# Changing an antibody's interface with a DUF2753 protein

The starting design was an antibody Fv that sat against a helical surface of its target, a DUF2753 domain-containing protein from Alteromonadaceae. All structures here were computed, and the effects on binding are estimates that no experiment has tested.

Target sequence: MRSSLLCPVYRKWLQLHPEQARFERQKLKLEALQLRRDGELSRARKLYTQVWEIAQSILFALRRPDSASQIYHQDLVSFVAAAMAVSDCSKAQPEFSKDVLNDTQQQLTALMPLYASEPQLLSTIHQLKEWLRHDDVMQFSTHLH

Starting design: VH: QVQLQESGPGLVKPSETLSLTCTVSGFSVSNALLHWVRQAPGKGLEWLGVIIGDGQTVYNTPFTSRLTISVDTSKNQFSLKLSSVTAADTAVYYCARLSSVSPNHWGQGTLVTVSS VL: EIVLTQSPDFQSVTPKEKVTITCRASQSVRDKLHWYQQKPDQSPKLLIKHADELESGIPSRFSGSGSGTDFTLTINSLEAEDAATYYCQQDHIVLYTFGQGTKLEIK

Predicted structure:
Amino acid sequence: MRSSLLCPVYRKWLQLHPEQARFERQKLKLEALQLRRDGELSRARKLYTQVWEIAQSILFALRRPDSASQIYHQDLVSFVAAAMAVSDCSKAQPEFSKDVLNDTQQQLTALMPLYASEPQLLSTIHQLKEWLRHDDVMQFSTHLH
Amino acid sequence: QVQLQESGPGLVKPSETLSLTCTVSGFSVSNALLHWVRQAPGKGLEWLGVIIGDGQTVYNTPFTSRLTISVDTSKNQFSLKLSSVTAADTAVYYCARLSSVSPNHWGQGTLVTVSS
Amino acid sequence: EIVLTQSPDFQSVTPKEKVTITCRASQSVRDKLHWYQQKPDQSPKLLIKHADELESGIPSRFSGSGSGTDFTLTINSLEAEDAATYYCQQDHIVLYTFGQGTKLEIK
């Protein structure tokens, strides 16, 4: 397991402030996309990795998923999309890409007990896990961007 | 070539709404971080808020009840509305694209005076 | 809210001298601290990003250092055109904040 790019104090703060965490996730995604379009793949990968870590923090901080079902679908998709963006910017570092995708699979599995009473969110998790195993995840991510 | 230009009335009466538009060229507002910053005469810079082109906004705490930032993608513009203004809202207002990964771009600023 | 406190508020400096301006954050901002220059009747201009990264087109006499809570902007061999107000700004927390400013004048 590789070292986090985000320090533990900041990760805890993100978990306590999910709306601000969602804004930071979107801000960094937008900046990473600009770097990617400019051909700055190494810098883009670094930002997408932070996006991925923020998305994880949001998912593991969820307190009442039944009250904001659509936002939680978006949070789950954002987590997987960030993992795929890291992978897309890591073709020269295939072991890092593999670790991020495997970690994403494992963390989706770890989330399932939190959604035990939410069958639509569980279905989303199963679909995202399957898409992580297939190249079709890229097409799913395009539709949800 | 990236450009931002503020426009709107330079004089606003107390209790009314201050309304400004920033016209953007050289990039699309739909995928940018777009900020409003103001500076009262002789004072420092005060951050007002930010919008992501998808419509998410964050406002500085003193302004949460009075400030609206919005985007019009068809005109490549974003705007500021500040309601219930007082003389304390007299300032130069800047629109800006602030980025930690690419060059920042600022408008020239526009003075808005709140006076009867 | 993260408060940025600059020191000094004002300094009158002889040309060619070294100038040091400090910025203290009320809590850690990691390296998400940036320096701006503002000349009279002009928009702010980014000098330094991420504490120590010189922006393209900015003279090498400008440099930045620090991380966490204590940051420094340094101007080596001050030039007449460096007379301006300098601001630090953080974007570690989405409620962005600016320092109160440091005004430099040339003797």

Numbering runs sequentially along each chain rather than following an antibody scheme, and binder residues are marked heavy or light.

Heavy Leu33, Val50, Ile52, Gln56 and Val58 gathered around target Phe23, together with light Val94. Target Lys27 formed a salt bridge with light Asp91 and a hydrogen bond with light Tyr96. Heavy Ser100 hydrogen-bonded to target Glu31, while heavy Val101 lay against target Glu31 and Leu35. Light His92 and Ile93 rested on target Tyr10 and Trp13, respectively.

Each mutant was built from and compared with the reference, meaning the best design up to that point.

## Heavy Ser99Lys

With heavy Ser99Lys, predicted affinity fell sharply. The serine, in CDR-H3, had only grazed target Glu31. A lysine near a glutamate might seem attractive, but the mutant could not be placed reliably on the target, perhaps because the loop had no room for a long side chain. The starting design remained the reference.

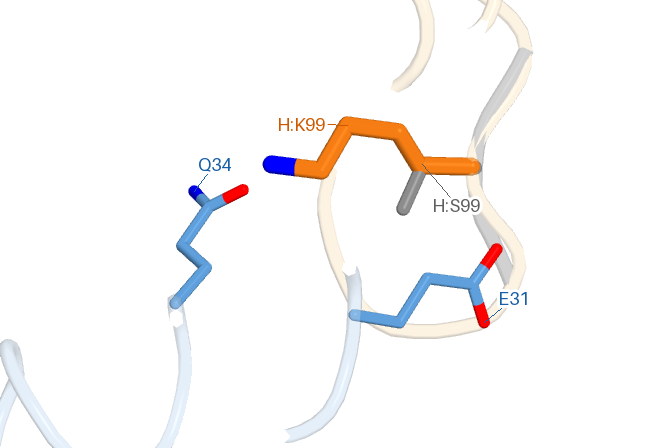
Heavy Ser99Lys near target Glu31 and Gln34, with the old side chain gray, the new one orange and target residues blue. Dashes in these pictures mark polar contacts in a single prediction; the text follows the consensus of the predictions, so the two can differ.

## Heavy Ile52Leu and light Tyr96Ser

Heavy Ile52Leu and light Tyr96Ser were modeled together and appeared to impair binding. In CDR-H2, the isoleucine had touched target Phe23, Gln26 and Lys27, whereas the differently branched leucine reached only Phe23. In CDR-L3, serine lost the tyrosine's hydrogen bond to target Lys27. Heavy Leu33 also came away from target Phe23. Looser packing was a plausible cause, and neither change was kept.

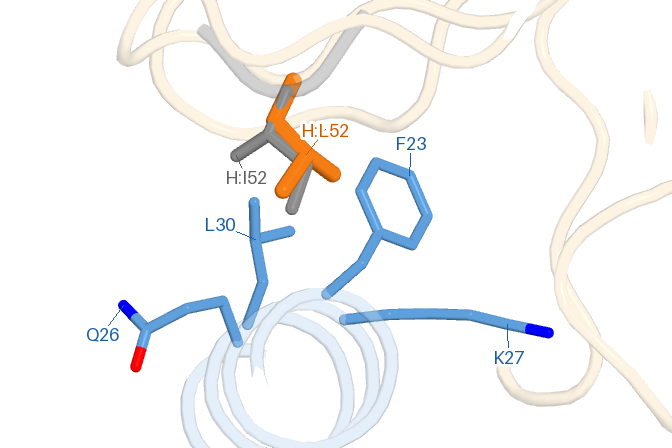
Heavy Ile52Leu beside target Phe23, Gln26, Lys27 and Leu30.

## Light Tyr96Asp

Incorporating light Tyr96Asp left predicted affinity about the same. The hydrogen bond to target Lys27 disappeared, and the aspartate found no lasting contact. That bond may have been dispensable, or a negative charge near the lysine may have offset its loss. The reference kept its tyrosine.

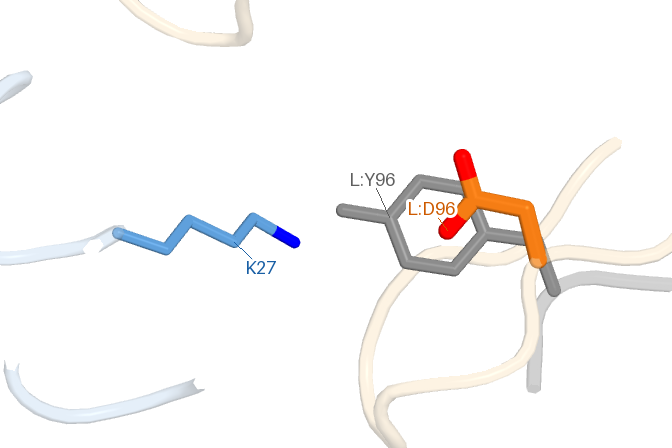
Light Tyr96Asp beside target Lys27.

## Heavy Val101Asp and light Asp91Gln

Binding was computed for heavy Val101Asp with light Asp91Gln, and the pair hurt it badly. No credible bound arrangement emerged. The heavy change put an acid where valine had met target Glu31 and Leu35, inviting repulsion, while the light change removed the charge that paired with target Lys27. Either could have been responsible, and both were dropped.

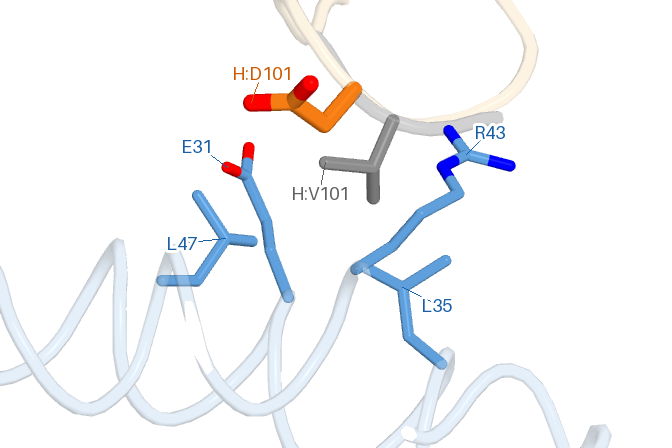
Heavy Val101Asp with target Glu31, Leu35, Arg43 and Leu47.

## Light Arg30Ser

The light Arg30Ser mutant was predicted to bind the target better. The arginine, in CDR-L1, had merely brushed target Tyr10 and Gln50, and the serine made no persistent contact. However, light Ile93 now packed against target Tyr10, suggesting that the smaller residue let the neighboring loop settle closer. This mutant became the reference.

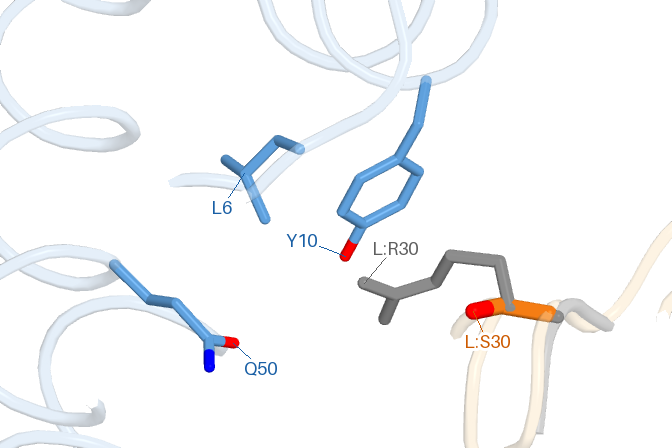
Light Arg30Ser with target Leu6, Tyr10 and Gln50.

## Heavy Ser100Lys and light Tyr96Phe

In the mutant combining heavy Ser100Lys and light Tyr96Phe, modeled recognition of the target was far poorer than in the reference. The serine had held target Glu31 through both backbone and side-chain hydrogen bonds, a close fit that lysine probably could not reproduce. Phenylalanine lacked the hydroxyl that had bonded to target Lys27. The complex was too uncertain to reveal new contacts, and the pair was discarded.

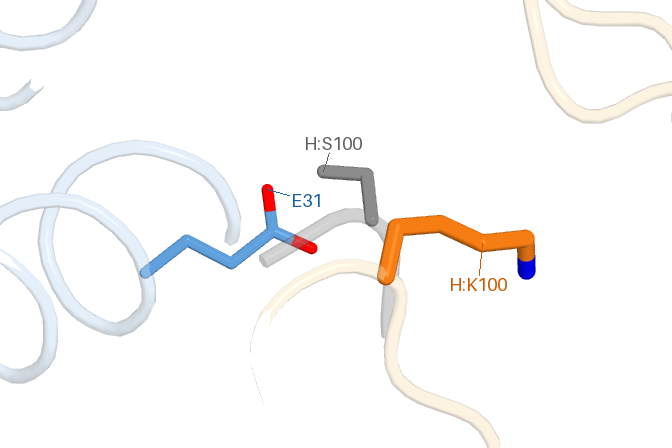
Heavy Ser100Lys beside target Glu31.

## Light Asp91Ser

With light Asp91Ser, computed affinity fell. The CDR-L3 aspartate had engaged target Lys27 through a salt bridge and a backbone hydrogen bond, but the serine scarcely reached it. Because this change came alone, it gave good grounds for inferring that the charge pair mattered. The aspartate stayed.

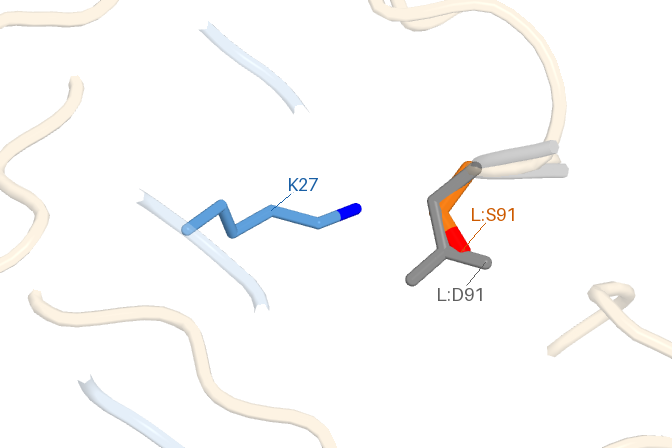
Light Asp91Ser beside target Lys27.

## Heavy Ile52Phe, heavy Asp54Asn and light Leu95Pro

Modeled together, heavy Ile52Phe, heavy Asp54Asn and light Leu95Pro appeared to enhance binding. The phenylalanine kept the isoleucine's contacts with target Phe23 and Gln26 and extended to target Leu30. Heavy position 54 only skimmed target Gln26 before and after, and neither residue at light position 95 held a stable contact.

Nearby, light Val94 gained a backbone hydrogen bond to target Gln20, and light Tyr96 came against target Phe23. Packing was lost between heavy Leu33 and target Glu31, heavy Gln56 and target Phe23, and light Ile93 and target Tyr10. The aromatic ring may have covered more nonpolar surface, and proline may have stiffened CDR-L3, but their contributions could not be separated. All three changes passed into the new reference.

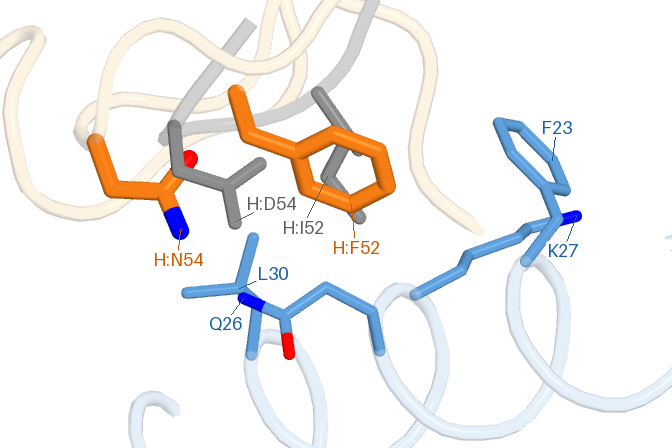
Heavy Ile52Phe and Asp54Asn with target Phe23, Gln26, Lys27 and Leu30.

## Heavy Phe52Tyr and light Lys32Val

Incorporating heavy Phe52Tyr and light Lys32Val was predicted to reduce affinity greatly. Tyrosine added a hydroxyl to the ring lying on target Phe23, Gln26 and Leu30, while valine removed the CDR-L1 lysine's salt bridge to target Glu24. With no trustworthy structure for the complex, the cause remained open. The reference was unchanged.

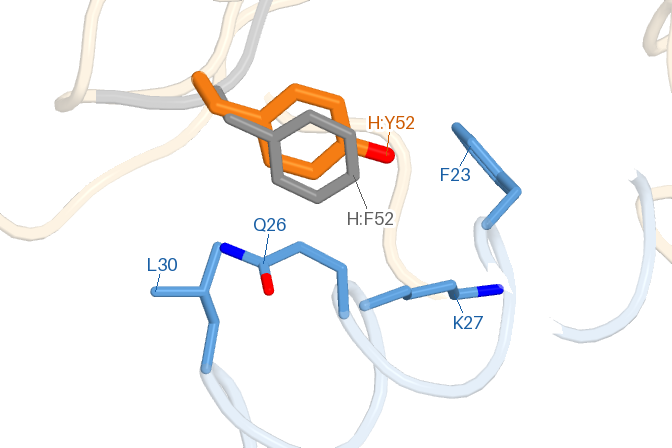
Heavy Phe52Tyr, overlaid on the reference's pose, with target Phe23, Gln26, Lys27 and Leu30.

## Heavy Ser30Glu, heavy Asn31Asp and light Lys32Asn

Heavy Ser30Glu, heavy Asn31Asp and light Lys32Asn were evaluated as a set, which severely hurt predicted binding. In CDR-H1, the serine had made no regular contact, while the asparagine had leaned on and hydrogen-bonded to target Arg37. Acids might have suited that arginine, yet no dependable pose was found. As in the preceding mutant, the lysine paired with target Glu24 was gone, a possible common cause. None of these changes was retained.

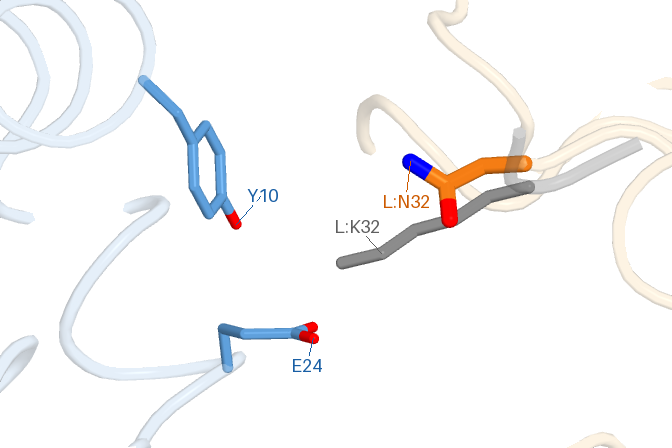
Light Lys32Asn, overlaid on the reference's pose, with target Tyr10 and Glu24.

## Heavy Phe52Tyr, heavy Ser100Arg and light Ile93Thr

The mutant carrying heavy Phe52Tyr, heavy Ser100Arg and light Ile93Thr was predicted to bind far worse, and it sat differently on the target. Heavy position 52 left the patch around target Phe23 for target Val9, Lys12, Trp13 and Leu16, hydrogen-bonding to the Val9 backbone. Where serine had bonded to target Glu31, the arginine lay against target Tyr10 and Leu28 and bonded to target Gln50. The threonine lost the isoleucine's contact with target Trp13. The new contacts apparently did not make up for the old, and the reference stood.

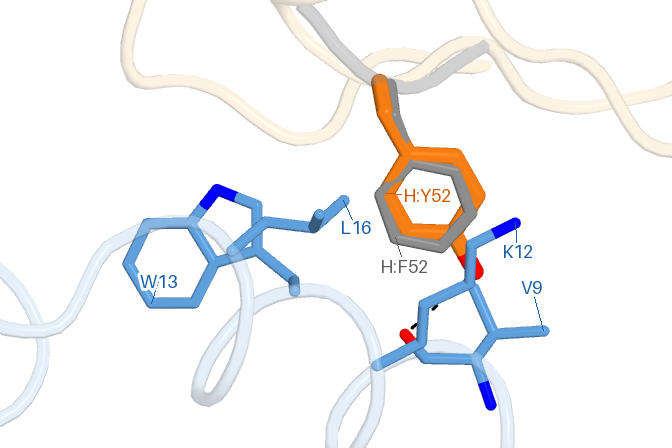
Heavy Phe52Tyr with target Val9, Lys12, Trp13 and Leu16, with the reference binder overlaid on the mutant's pose.

## Heavy Val50Tyr, heavy Phe52Asp and light Tyr96Ala

In the mutant with heavy Val50Tyr, heavy Phe52Asp and light Tyr96Ala, computed recognition was much poorer than in the reference. Each replaced residue had touched target Phe23. Added bulk, a new charge and the loss of a ring probably disrupted that nonpolar cluster, although the mutant's placement was too doubtful to show how. The changes were set aside.

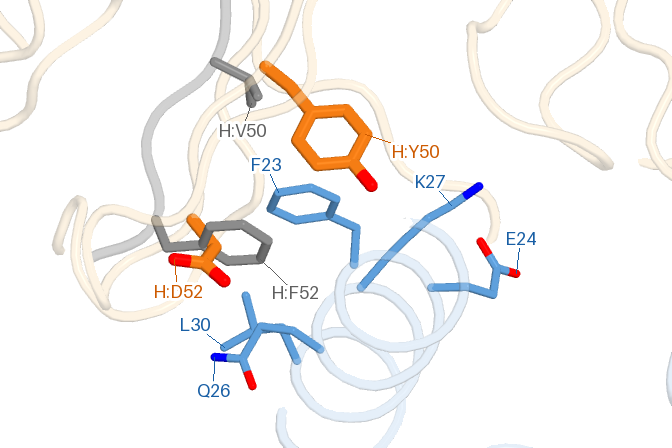
Heavy Phe52Asp and Val50Tyr with target Phe23, Glu24, Gln26, Lys27 and Leu30.

## Heavy Val58Leu and heavy Ser100Lys

With heavy Val58Leu and heavy Ser100Lys, expected affinity dropped steeply, and no convincing complex formed. Leucine enlarged a CDR-H2 side chain that had rested on target Phe23, and lysine again displaced the serine bonded to target Glu31. Every mutant with a long basic residue at heavy position 100 had fared badly, though always alongside other changes. The reference was retained.

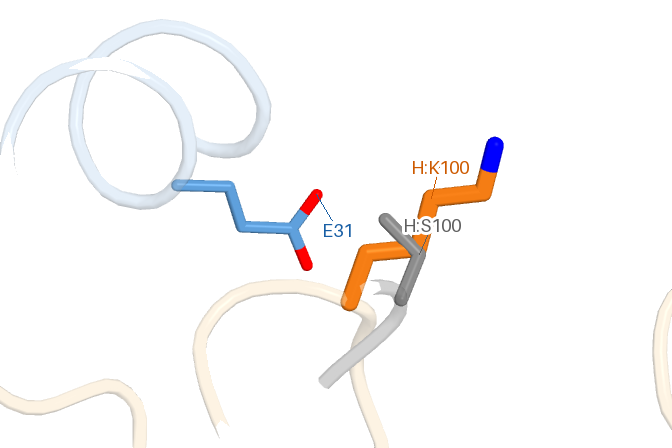
Heavy Ser100Lys, overlaid on the reference's pose, beside target Glu31.

## Heavy Val58Ser and light Ser30Arg

When heavy Val58Ser and light Ser30Arg were modeled, they appeared to enhance binding. The new serine still touched target Phe23, as valine had. The restored arginine, replacing a serine with no lasting contact, now lay against target Tyr10 and hydrogen-bonded to it. Since removing this arginine had helped earlier, the changes made since may have positioned it better, although the gain could also have come from heavy Ser58. Both changes were kept.

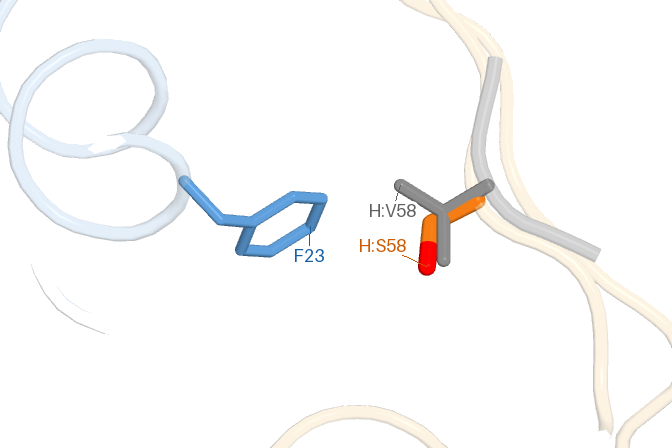
Heavy Val58Ser beside target Phe23.

## The resulting design

That last mutant was the best design overall, with a confidently modeled interface and far better predicted binding than the start. It carried heavy Ile52Phe, Asp54Asn and Val58Ser and light Leu95Pro, with light position 30 back at its original arginine.

Final design: VH: QVQLQESGPGLVKPSETLSLTCTVSGFSVSNALLHWVRQAPGKGLEWLGVIFGNGQTSYNTPFTSRLTISVDTSKNQFSLKLSSVTAADTAVYYCARLSSVSPNHWGQGTLVTVSS VL: EIVLTQSPDFQSVTPKEKVTITCRASQSVRDKLHWYQQKPDQSPKLLIKHADELESGIPSRFSGSGSGTDFTLTINSLEAEDAATYYCQQDHIVPYTFGQGTKLEIK

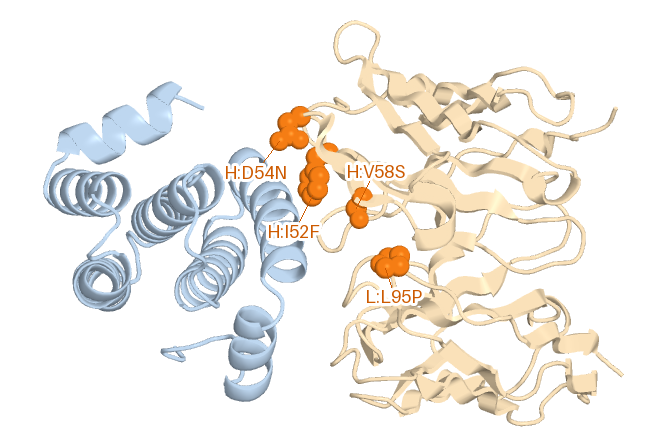
The final complex, with the target pale blue, the binder pale orange and side chains that differ from the start as orange spheres.

## What this target wants from a binder

The predictions favored a largely nonpolar cradle for target Phe23, built from heavy Leu33, Val50 and Phe52 and light Val94 and Tyr96, with heavy Phe52 also reaching target Leu30. A small serine sufficed at heavy position 58.

Around this core, they favored an acid at light position 91 for target Lys27, a preference supported by a single change. Combined changes suggested keeping light Lys32 for target Glu24, a small hydrogen-bonding serine at heavy position 100 for target Glu31, and nonpolar heavy Val101 beside target Leu35. Light Arg30 seemed worth having only when it properly engaged target Tyr10.

The models argued against long basic side chains at heavy positions 99 and 100, despite the nearby target glutamate. With less certainty, because other changes came with them, they also disfavored acids at heavy positions 52 and 101 and tyrosine at heavy positions 50 and 52.